# Residue swaps in a nanobody against an FMN reductase-like protein

The target is the NADPH-dependent FMN reductase-like domain-containing protein from an unclassified member of the Armatimonadota. The binder is a nanobody, and both chains are numbered sequentially.

Target sequence: MHILGLAGSARRESLNRHLLKYLLGEIQSRGHQTETFEFSEVPLPLYDGDLEAESGLPDEVLQLRSAILAADAVVITSPEFNASITPLLKNAIDWASRTDQETGQANVWAGKVVMLAGASPGGLGGLRALRVVREVLNEVMAITVPQQVSVGGGLSAYGPDGQLANERTKALSDGAITAFLQMAERLKA

Starting binder sequence, the first baseline: QVQLQESGGGLVQAGGSLRLSCAASGRTLSGYVMGWFRQAPGKEREFVAAVNARGDSTYYADSVKGRFTISRDNAKNTVFLQMNSLKPEDTAVYYCAGRPGYDVTLTGKRRIYWGKGTQVTVSS

Predicted complex (target, then binder):
Amino acid sequence: MHILGLAGSARRESLNRHLLKYLLGEIQSRGHQTETFEFSEVPLPLYDGDLEAESGLPDEVLQLRSAILAADAVVITSPEFNASITPLLKNAIDWASRTDQETGQANVWAGKVVMLAGASPGGLGGLRALRVVREVLNEVMAITVPQQVSVGGGLSAYGPDGQLANERTKALSDGAITAFLQMAERLKA
Amino acid sequence: QVQLQESGGGLVQAGGSLRLSCAASGRTLSGYVMGWFRQAPGKEREFVAAVNARGDSTYYADSVKGRFTISRDNAKNTVFLQMNSLKPEDTAVYYCAGRPGYDVTLTGKRRIYWGKGTQVTVSS
Repeated sequence: MHILGLAGSARRESLNRHLLKYLLGEIQSRGHQTETFEFSEVPLPLYDGDLEAESGLPDEVLQLRSAILAADAVVITSPEFNASITPLLKNAIDWASRTDQETGQANVWAGKVVMLAGASPGGLGGLRALRVVREVLNEVMAITVPQQVSVGGGLSAYGPDGQLANERTKALSDGAITAFLQMAERLKA
Repeated sequence: QVQLQESGGGLVQAGGSLRLSCAASGRTLSGYVMGWFRQAPGKEREFVAAVNARGDSTYYADSVKGRFTISRDNAKNTVFLQMNSLKPEDTAVYYCAGRPGYDVTLTGKRRIYWGKGTQVTVSS
């Protein structure tokens, strides 16, 4: 399968970009193709209905939409901003949910299988934000699997080999990846 | 903005093979339809091949079907054209091209980003 990763932060050195790289690496080791969409390289304007009405979807939005459409399933990592979704991720979801009037392509989230993950320096691993992200994705008709990954403790969560050092966290991560890939495969067929 | 740079062109005898590469910089090719065009001296630029963003749907001009293969490696931000059973008629400057999009055609109203081209010459 082709799996797309989205990090909900554009910061170059973020825990959530590190977690995304880890999860995509594990997915790739299982024989799937993986790709990251880099918001730092493809910045989206803030959603503006007047901008959309005057100019249609920006090229950056079209690029994001095309990447989502091309993927069998999506992994989203999100930090916690005020116990909630980041402005970047909310904006990306909002833009990608619009209909492309030039082609008639509707909301690209509809029916897309999604796995959520979060990382933080503290103990919660972004858990509060993931609840909000799940609600937003449900509204745009994405299929978010119940299994999610929360990684606390910052970079200390990883051993010298780059694997998650805590056995329970690793087992939950492996189980979440398995459930995610199984759901995507079954809905593809 | 995406910048495209072709390589792998050169002189080859008829019946030979070449592999063209197109490296992208400045932006990832995630979500891009990518393709190859060619232009012989005194002729219009013509479509050769295209590949969709995920790399699993391809489209070829009739003149190259069965001889040319387009592929992509999104992790390396690179697109390839494997050219086999080359003919003198394949002599042209080959251009990498791309844009955001959902299909395998590189036509329409939206801007196409072009590489600088690489010369392929097939001798008799």

Every structure and every statement about binding below was computed; nothing was measured.

## Trial 1: Tyr32Phe

Binder residue Tyr32, in CDR1, was swapped for phenylalanine. The tyrosine had lain against target Gln63. The binder's grip on the target was predicted to be tightened by a large margin, and Phe32 was carried into the new baseline. Phe32 kept the same contact with Gln63. Nearby, binder Arg27 exchanged its packing on Gln63 for a hydrogen bond to it, the Thr28 backbone gained a hydrogen bond to target Glu41, and Arg110 gained a salt bridge with target Asp59. The tyrosine hydroxyl had no recorded partner, so burying a less polar ring may have cost less.

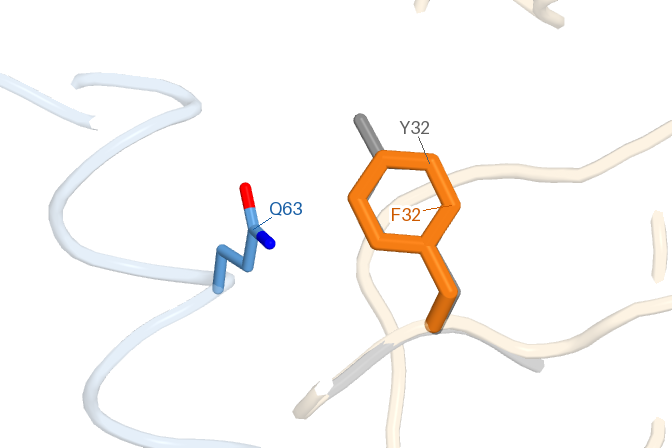
Close-up of Tyr32Phe, with the old side chain in gray, the new one in orange and target residue Gln63 in blue. The close-ups each come from a single predicted structure, whose polar contacts are dashed; the text counts only contacts that most of the models share.

## Trial 2: Ser30Phe and Gly101Pro

Two binder loops were changed together: Ser30Phe in CDR1 and Gly101Pro in CDR3. Ser30 had hydrogen-bonded to target Glu35 through its side chain and to Gln63 through its backbone, while the Gly101 backbone had bonded to target Ser66. With both swaps, the binder was predicted to hold on to the target far more loosely than the baseline, which was retained. The model gave no reliable placement, so no new contacts can be read. Proline restricts the backbone, which may suit position 101 poorly, but the pair cannot be separated.

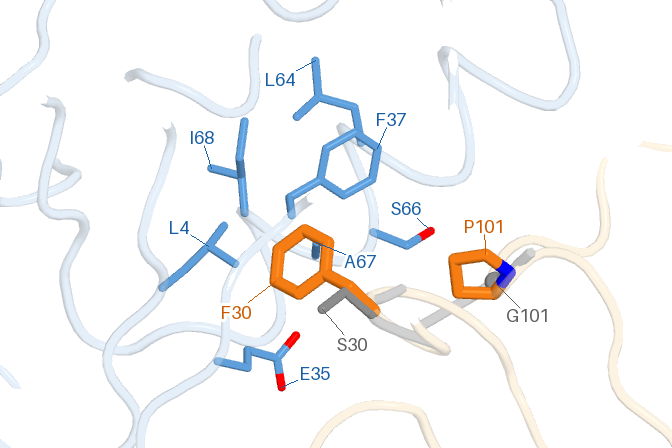
Close-up of Ser30Phe and Gly101Pro, the variant laid onto the earlier design's pose, near target residues Glu35, Phe37, Ser66 and Ala67.

## Trial 3: Tyr102Lys and Arg110Lys

Both swaps fell in CDR3 of the binder. Tyr102 had packed against target Ser66 and Leu69 and hydrogen-bonded to Gln105. Arg110 had formed salt bridges with target Asp59 and Glu102, hydrogen-bonded to the backbone of Leu57 and packed on Leu62. The predicted affinity conferred by the two lysines trailed that of the baseline by a wide margin, and neither was kept. Again no dependable pose emerged. Lysine at 102 would bring a charge close to greasy Leu69, a plausible penalty; at 110 it would preserve the charge but not arginine's broader head group.

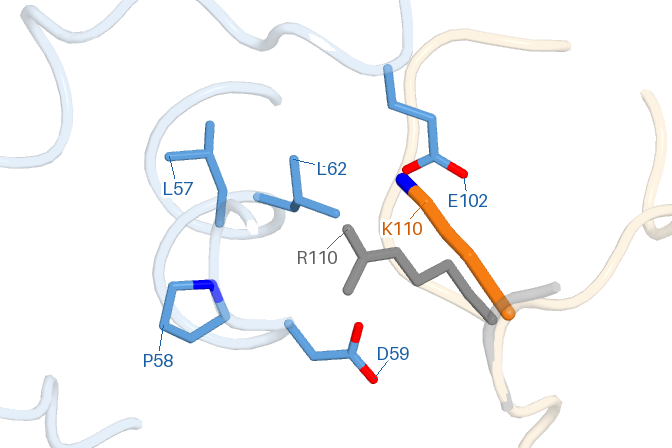
Close-up of Arg110Lys, the variant laid onto the earlier design's pose, near target residues Leu57, Asp59, Leu62 and Glu102.

## Trial 4: Phe32Tyr and Tyr102Ser

This trial restored the original tyrosine at binder position 32 and put serine at 102. Phe32 had packed on target Gln63; Tyr102 had covered Ser66 and Leu69 and hydrogen-bonded to Gln105. The complex with both swaps was predicted to be much looser than the baseline's, so Phe32 and Tyr102 stayed. The interface could not be modelled with confidence. Serine is probably too small to replace the ring's contact with Leu69, although the reversal at 32 may also have contributed.

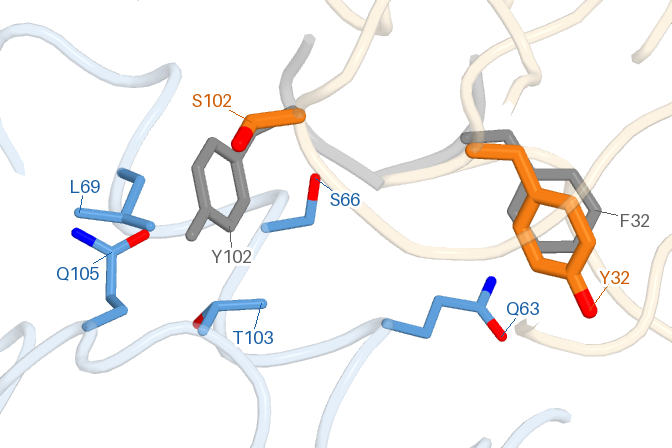
Close-up of Phe32Tyr and Tyr102Ser, with target residues Gln63, Ser66, Leu69 and Gln105.

## Trial 5: Ser30Leu and Gly101Asp

The same two positions as in trial 2 received different residues. Ser30 still hydrogen-bonded to target Glu35 and, by its backbone, to Gln63; the Gly101 backbone still bonded to Ser66. Together the swaps were predicted to enhance affinity for the target, a plain gain, and both entered the baseline. Leu30 gave up the Glu35 hydrogen bond but packed on Glu35, Phe37 and Ala67. Both backbone bonds survived. Binder Arg27 gained a salt bridge with Asp59, and the Gly31 backbone gained a bond to Ser66, while Arg110 exchanged its salt bridge with Asp59 for one with Asp100. The likeliest benefit is leucine's greasy contact with Phe37 and Ala67, though Asp101 was not tested alone.

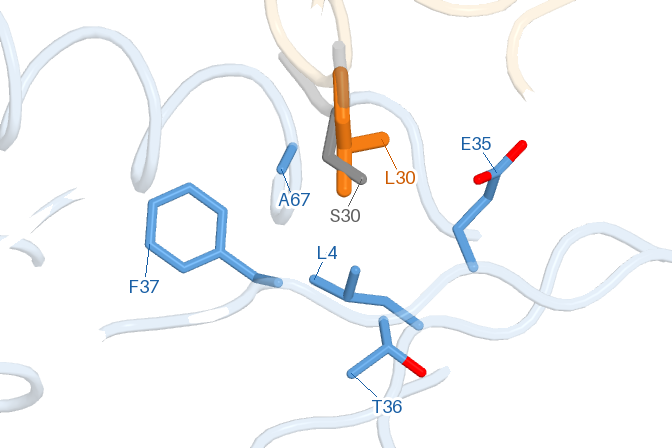
Close-up of Ser30Leu, with target residues Glu35, Phe37 and Ala67.

## Trial 6: Leu30Pro and Gly31Phe

Adjacent CDR1 residues of the binder were swapped. Leu30 had packed on target Glu35, Phe37 and Ala67, with a backbone hydrogen bond to Gln63; the Gly31 backbone had bonded to Ser66. Carrying both changes, the binder was predicted to bind far worse than the baseline, and they were dropped. Pro30 touched only Glu35. Phe31 took over the packing on Phe37 and Ala67 and kept the Ser66 bond, but Arg27 lost its bonds to Asp59 and Gln63, and the backbones of residues 28 and 30 both let go of Gln63. Proline's rigidity may have disturbed this loop.

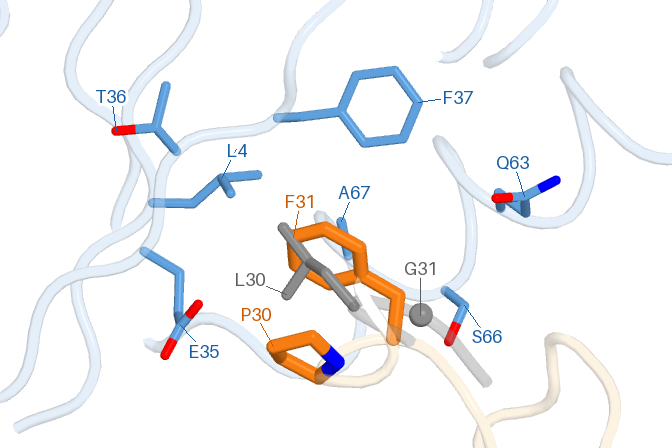
Close-up of Leu30Pro and Gly31Phe, with target residues Glu35, Phe37, Gln63, Ser66 and Ala67.

## Trial 7: Pro100Tyr and Asp101Ser

Two neighbors in the binder's CDR3 were changed. Pro100 had packed on target Asp59, Leu62 and Gln63, and the Asp101 backbone had hydrogen-bonded to Ser66. The binder's grip was predicted to be greatly loosened, leaving the baseline unchanged. Tyr100 kept all its predecessor's packing and even added a hydrogen bond to Gln63, but Ser101 retained only a slight contact with Ser66. Arg27 shifted its salt bridge from Asp59 to Glu60. The lost backbone bond at 101 may matter, but these contacts do not account for so large a drop.

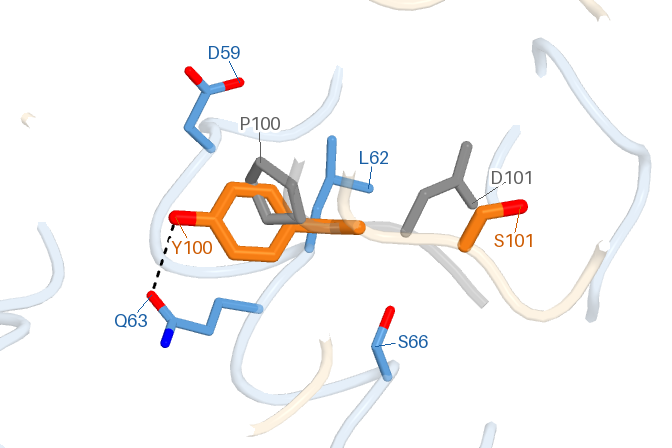
Close-up of Pro100Tyr and Asp101Ser, with target residues Asp59, Leu62, Gln63 and Ser66.

## Trial 8: Asp101Arg and Arg110His

Both swaps were again in CDR3. The Asp101 backbone had bonded to target Ser66; Arg110 had packed on Leu62 and Glu102 and formed salt bridges with Asp100 and Glu102. After the swaps, the binder was predicted to hold on far more loosely than the baseline did, and Asp101 and Arg110 were retained. No trustworthy pose was available. Histidine is mostly uncharged at neutral pH, so it would be expected to serve the target's acids less well than arginine.

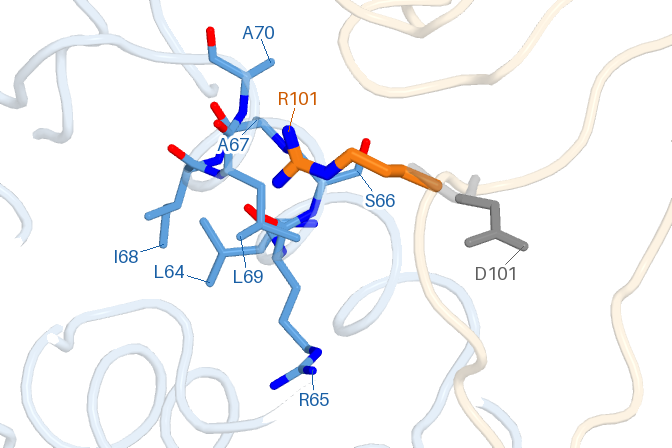
Close-up of Asp101Arg, the variant laid onto the earlier design's pose, near target residues Ser66, Ala67, Leu69 and Ala70.

## Trial 9: Arg54Pro and Asp101Met

Arg54, in CDR2 of the binder, had packed on target His2, hydrogen-bonded to the backbone of Ala70 and formed a salt bridge with Asp72, despite sitting near the like-charged Lys188. Asp101 had its backbone bond to Ser66. The predicted affinity with Pro54 and Met101 fell far short of the baseline's, and neither swap was adopted. The new contacts could not be resolved. Proline can offer neither the positive charge for Asp72 nor a side-chain hydrogen bond, a probable handicap.

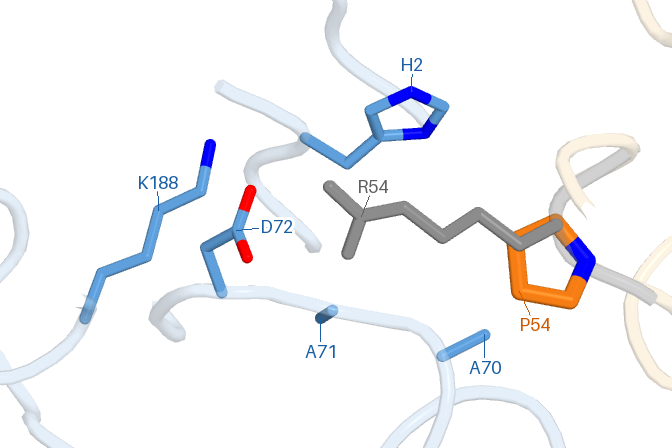
Close-up of Arg54Pro, the variant laid onto the earlier design's pose, near target residues His2, Ala70, Asp72 and Lys188.

## Trial 10: Phe32His and Tyr102Lys

Phe32 had packed on target Gln63, and Tyr102 on Leu69 and Ala70. The complex bearing His32 and Lys102 was predicted to be much looser than the baseline's, and both were discarded. His32 still packed on Gln63, but Lys102 kept only Leu69. Arg27 moved its salt bridge from Asp59 to Glu60, and Pro100 lost touch with Asp59. Both replacements are more polar than a greasy contact would favor, which may explain part of the result.

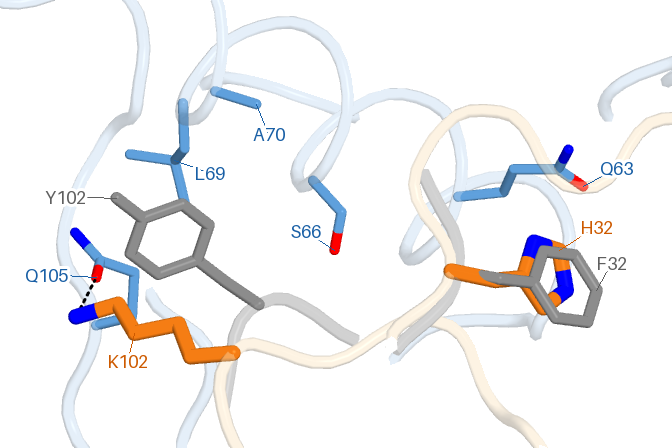
Close-up of Phe32His and Tyr102Lys, with target residues Gln63, Leu69 and Ala70.

## Trial 11: Thr28Ile and Ala53Thr

Thr28, in the binder's CDR1, had bonded to target Gln63 through its backbone only. Ala53, in CDR2, had grazed Ser66 and Ala70. The paired substitution was predicted to enhance affinity, again a plain gain, and both residues joined the baseline. Ile28 kept the backbone bond and added packing on Phe37, Glu38, Glu41 and Val42; Thr53 made the same faint contacts as alanine. Arg27 lost its salt bridge with Asp59. The new greasy surface at 28 is the likelier source of the gain, though the swaps were not separated.

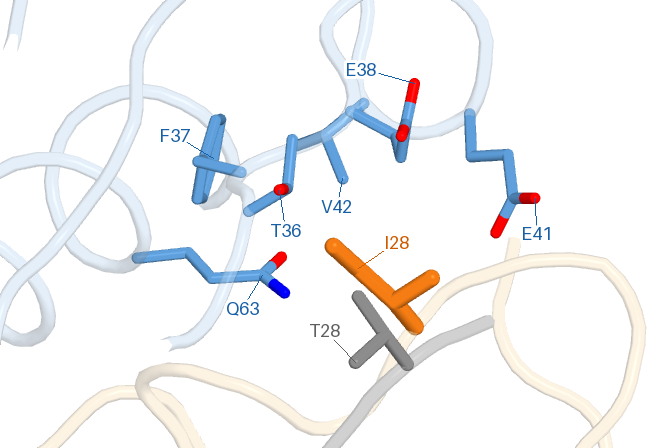
Close-up of Thr28Ile, with target residues Phe37, Glu38, Glu41, Val42 and Gln63.

## Trial 12: Ile28Leu and Gly31Gln

Ile28 had packed on target Phe37, Glu38, Glu41 and Val42, and its backbone had bonded to Gln63. The Gly31 backbone had bonded to Ser66. Carrying Leu28 and Gln31, the binder was predicted to bind far worse than the baseline, so isoleucine and glycine remained. No pose was clear enough to show why. Gln31 would place a sizeable polar chain where glycine had none, one possible cause.

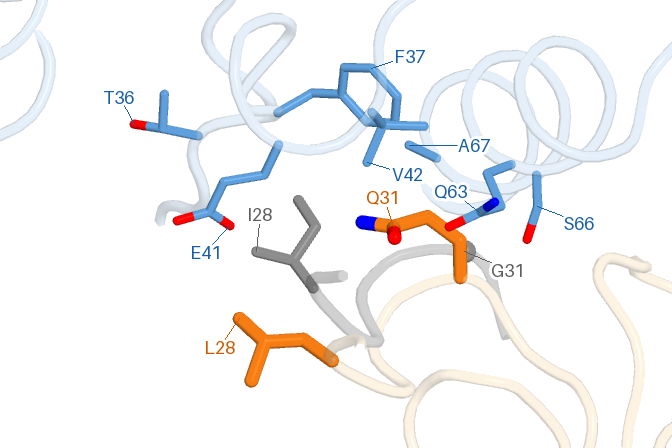
Close-up of Ile28Leu and Gly31Gln, with target residues Phe37, Glu41, Val42, Gln63 and Ser66.

## Trial 13: Tyr102Leu and Ile112Leu

Both swaps were in CDR3. Tyr102 had packed on target Leu69 and hydrogen-bonded to Gln105; Ile112 had no lasting contact with the target. The binder's grip was predicted to be tightened, by a plain margin, and both leucines were carried forward. Leu102 gave up the Gln105 bond and packed on Leu69 and Ala70, while Leu112 still made no steady contact. Some CDR1 contacts also went, including the Gly31 backbone bond to Ser66. Leucine's match to a greasy patch may have outweighed these losses, but any effect of Leu112 is unresolved.

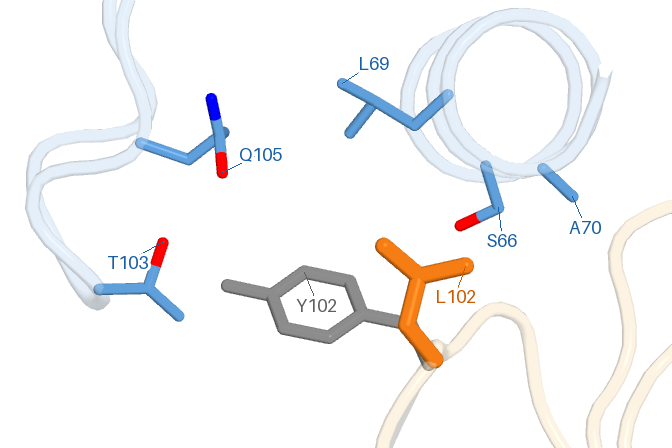
Close-up of Tyr102Leu, with target residues Ser66, Leu69, Ala70 and Gln105.

## Trial 14: Leu30Ser and Gly31Phe

Leu30 had packed on target Glu35 and Phe37, with its backbone bonded to Gln63; Gly31 had only light contact with Gln63, Ser66 and Ala67. With serine and phenylalanine in their places, the binder was predicted to hold on far more loosely than the baseline, which stood. Ser30 recovered a hydrogen bond to Glu35 but lost the rest. Phe31 packed on Glu35, Phe37 and Ala67, and its backbone bonded to Ser66. Meanwhile Arg27 and the Ile28 backbone lost their bonds to Gln63. The bulky ring may have displaced the loop's other contacts.

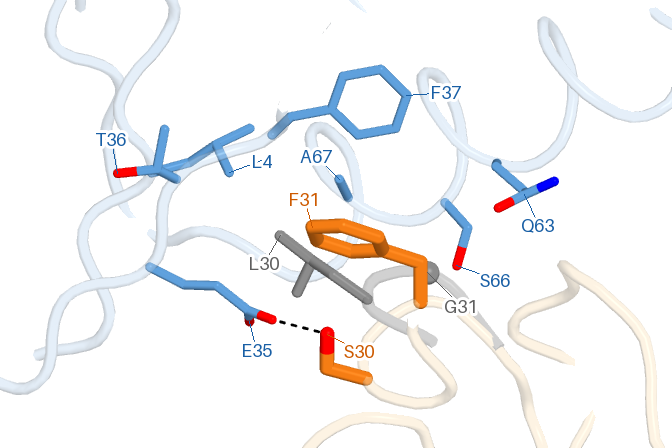
Close-up of Leu30Ser and Gly31Phe, with target residues Glu35, Phe37, Gln63, Ser66 and Ala67.

## Trial 15: Arg54Gln and Leu102Gln

Arg54 had packed on target His2 and Ala70, hydrogen-bonded to His2 and to the backbone of Ala70, and formed a salt bridge with Asp72. Leu102 had packed on Leu69 and Ala70. The predicted affinity conferred by the two glutamines trailed the baseline's by a wide margin, and both were rejected. Gln54 kept its packing on His2 and the Ala70 backbone bond but lost the salt bridge. Gln102 gained a hydrogen bond to Ser66 yet no longer packed on Ala70. Lost charge at 54 and lost greasy contact at 102 are both plausible causes.

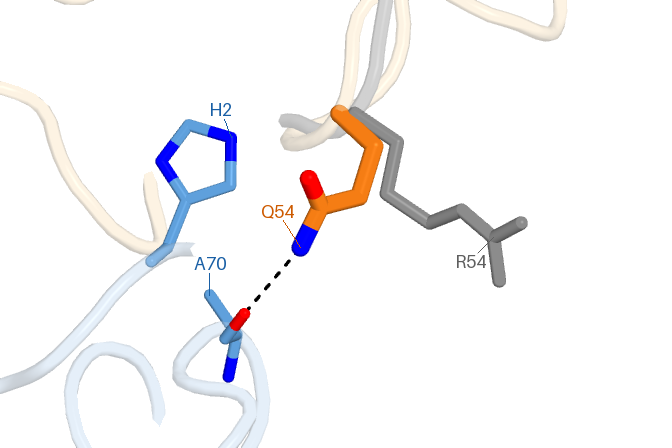
Close-up of Arg54Gln, the old binder laid onto the new pose, with target residues His2 and Ala70.

## Final design

The best design was the baseline set in trial 13, predicted to bind far better than the starting binder. It carries Thr28Ile, Ser30Leu, Tyr32Phe, Ala53Thr, Gly101Asp, Tyr102Leu and Ile112Leu.

Final binder sequence: QVQLQESGGGLVQAGGSLRLSCAASGRILLGFVMGWFRQAPGKEREFVAAVNTRGDSTYYADSVKGRFTISRDNAKNTVFLQMNSLKPEDTAVYYCAGRPDLDVTLTGKRRLYWGKGTQVTVSS

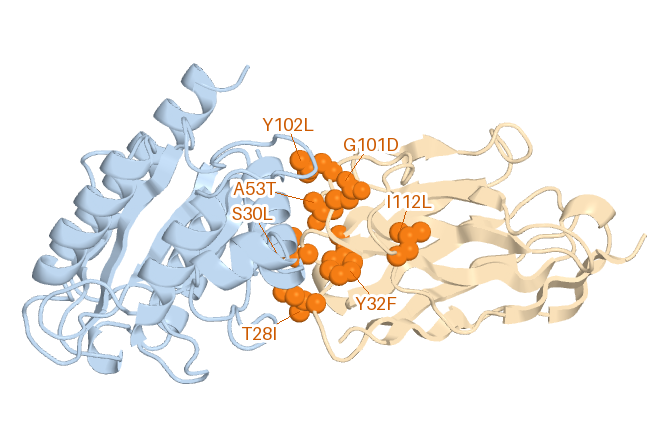
The whole final complex, with the target in pale blue, the binder in pale orange and the side chains that differ from the start as orange spheres.

## What this target wants from a binder

The predictions favor greasy side chains at three CDR1 positions: isoleucine at 28, beside target Glu41 and Val42; leucine at 30, on Glu35 and Phe37; and phenylalanine at 32, on Gln63. Only the swap at 32 was tested alone. Gly31 is best left as it is, since both larger residues tried there came with large predicted losses, though always alongside another swap.

Arginine is favored at 54, where it meets Asp72, His2 and Ala70, and at 110, where it meets Asp100 and Glu102. Every replacement at these positions accompanied a steep predicted loss, including lysine at 110. In CDR3, leucine at 102 suits Leu69 and Ala70, whereas lysine, serine and glutamine there appeared only in much weaker designs. Asp101 contributes a backbone bond to Ser66, and its own side chain has no recorded role. Pro100 packs on Leu62 and Gln63, and its one replacement fared badly in company.

The patterns to avoid are polar or charged groups facing the greasy patch at 102, loss of positive charge opposite the target's acids, and bulk at Gly31. Because most swaps were made in pairs, these are leanings to test one at a time, not settled rules.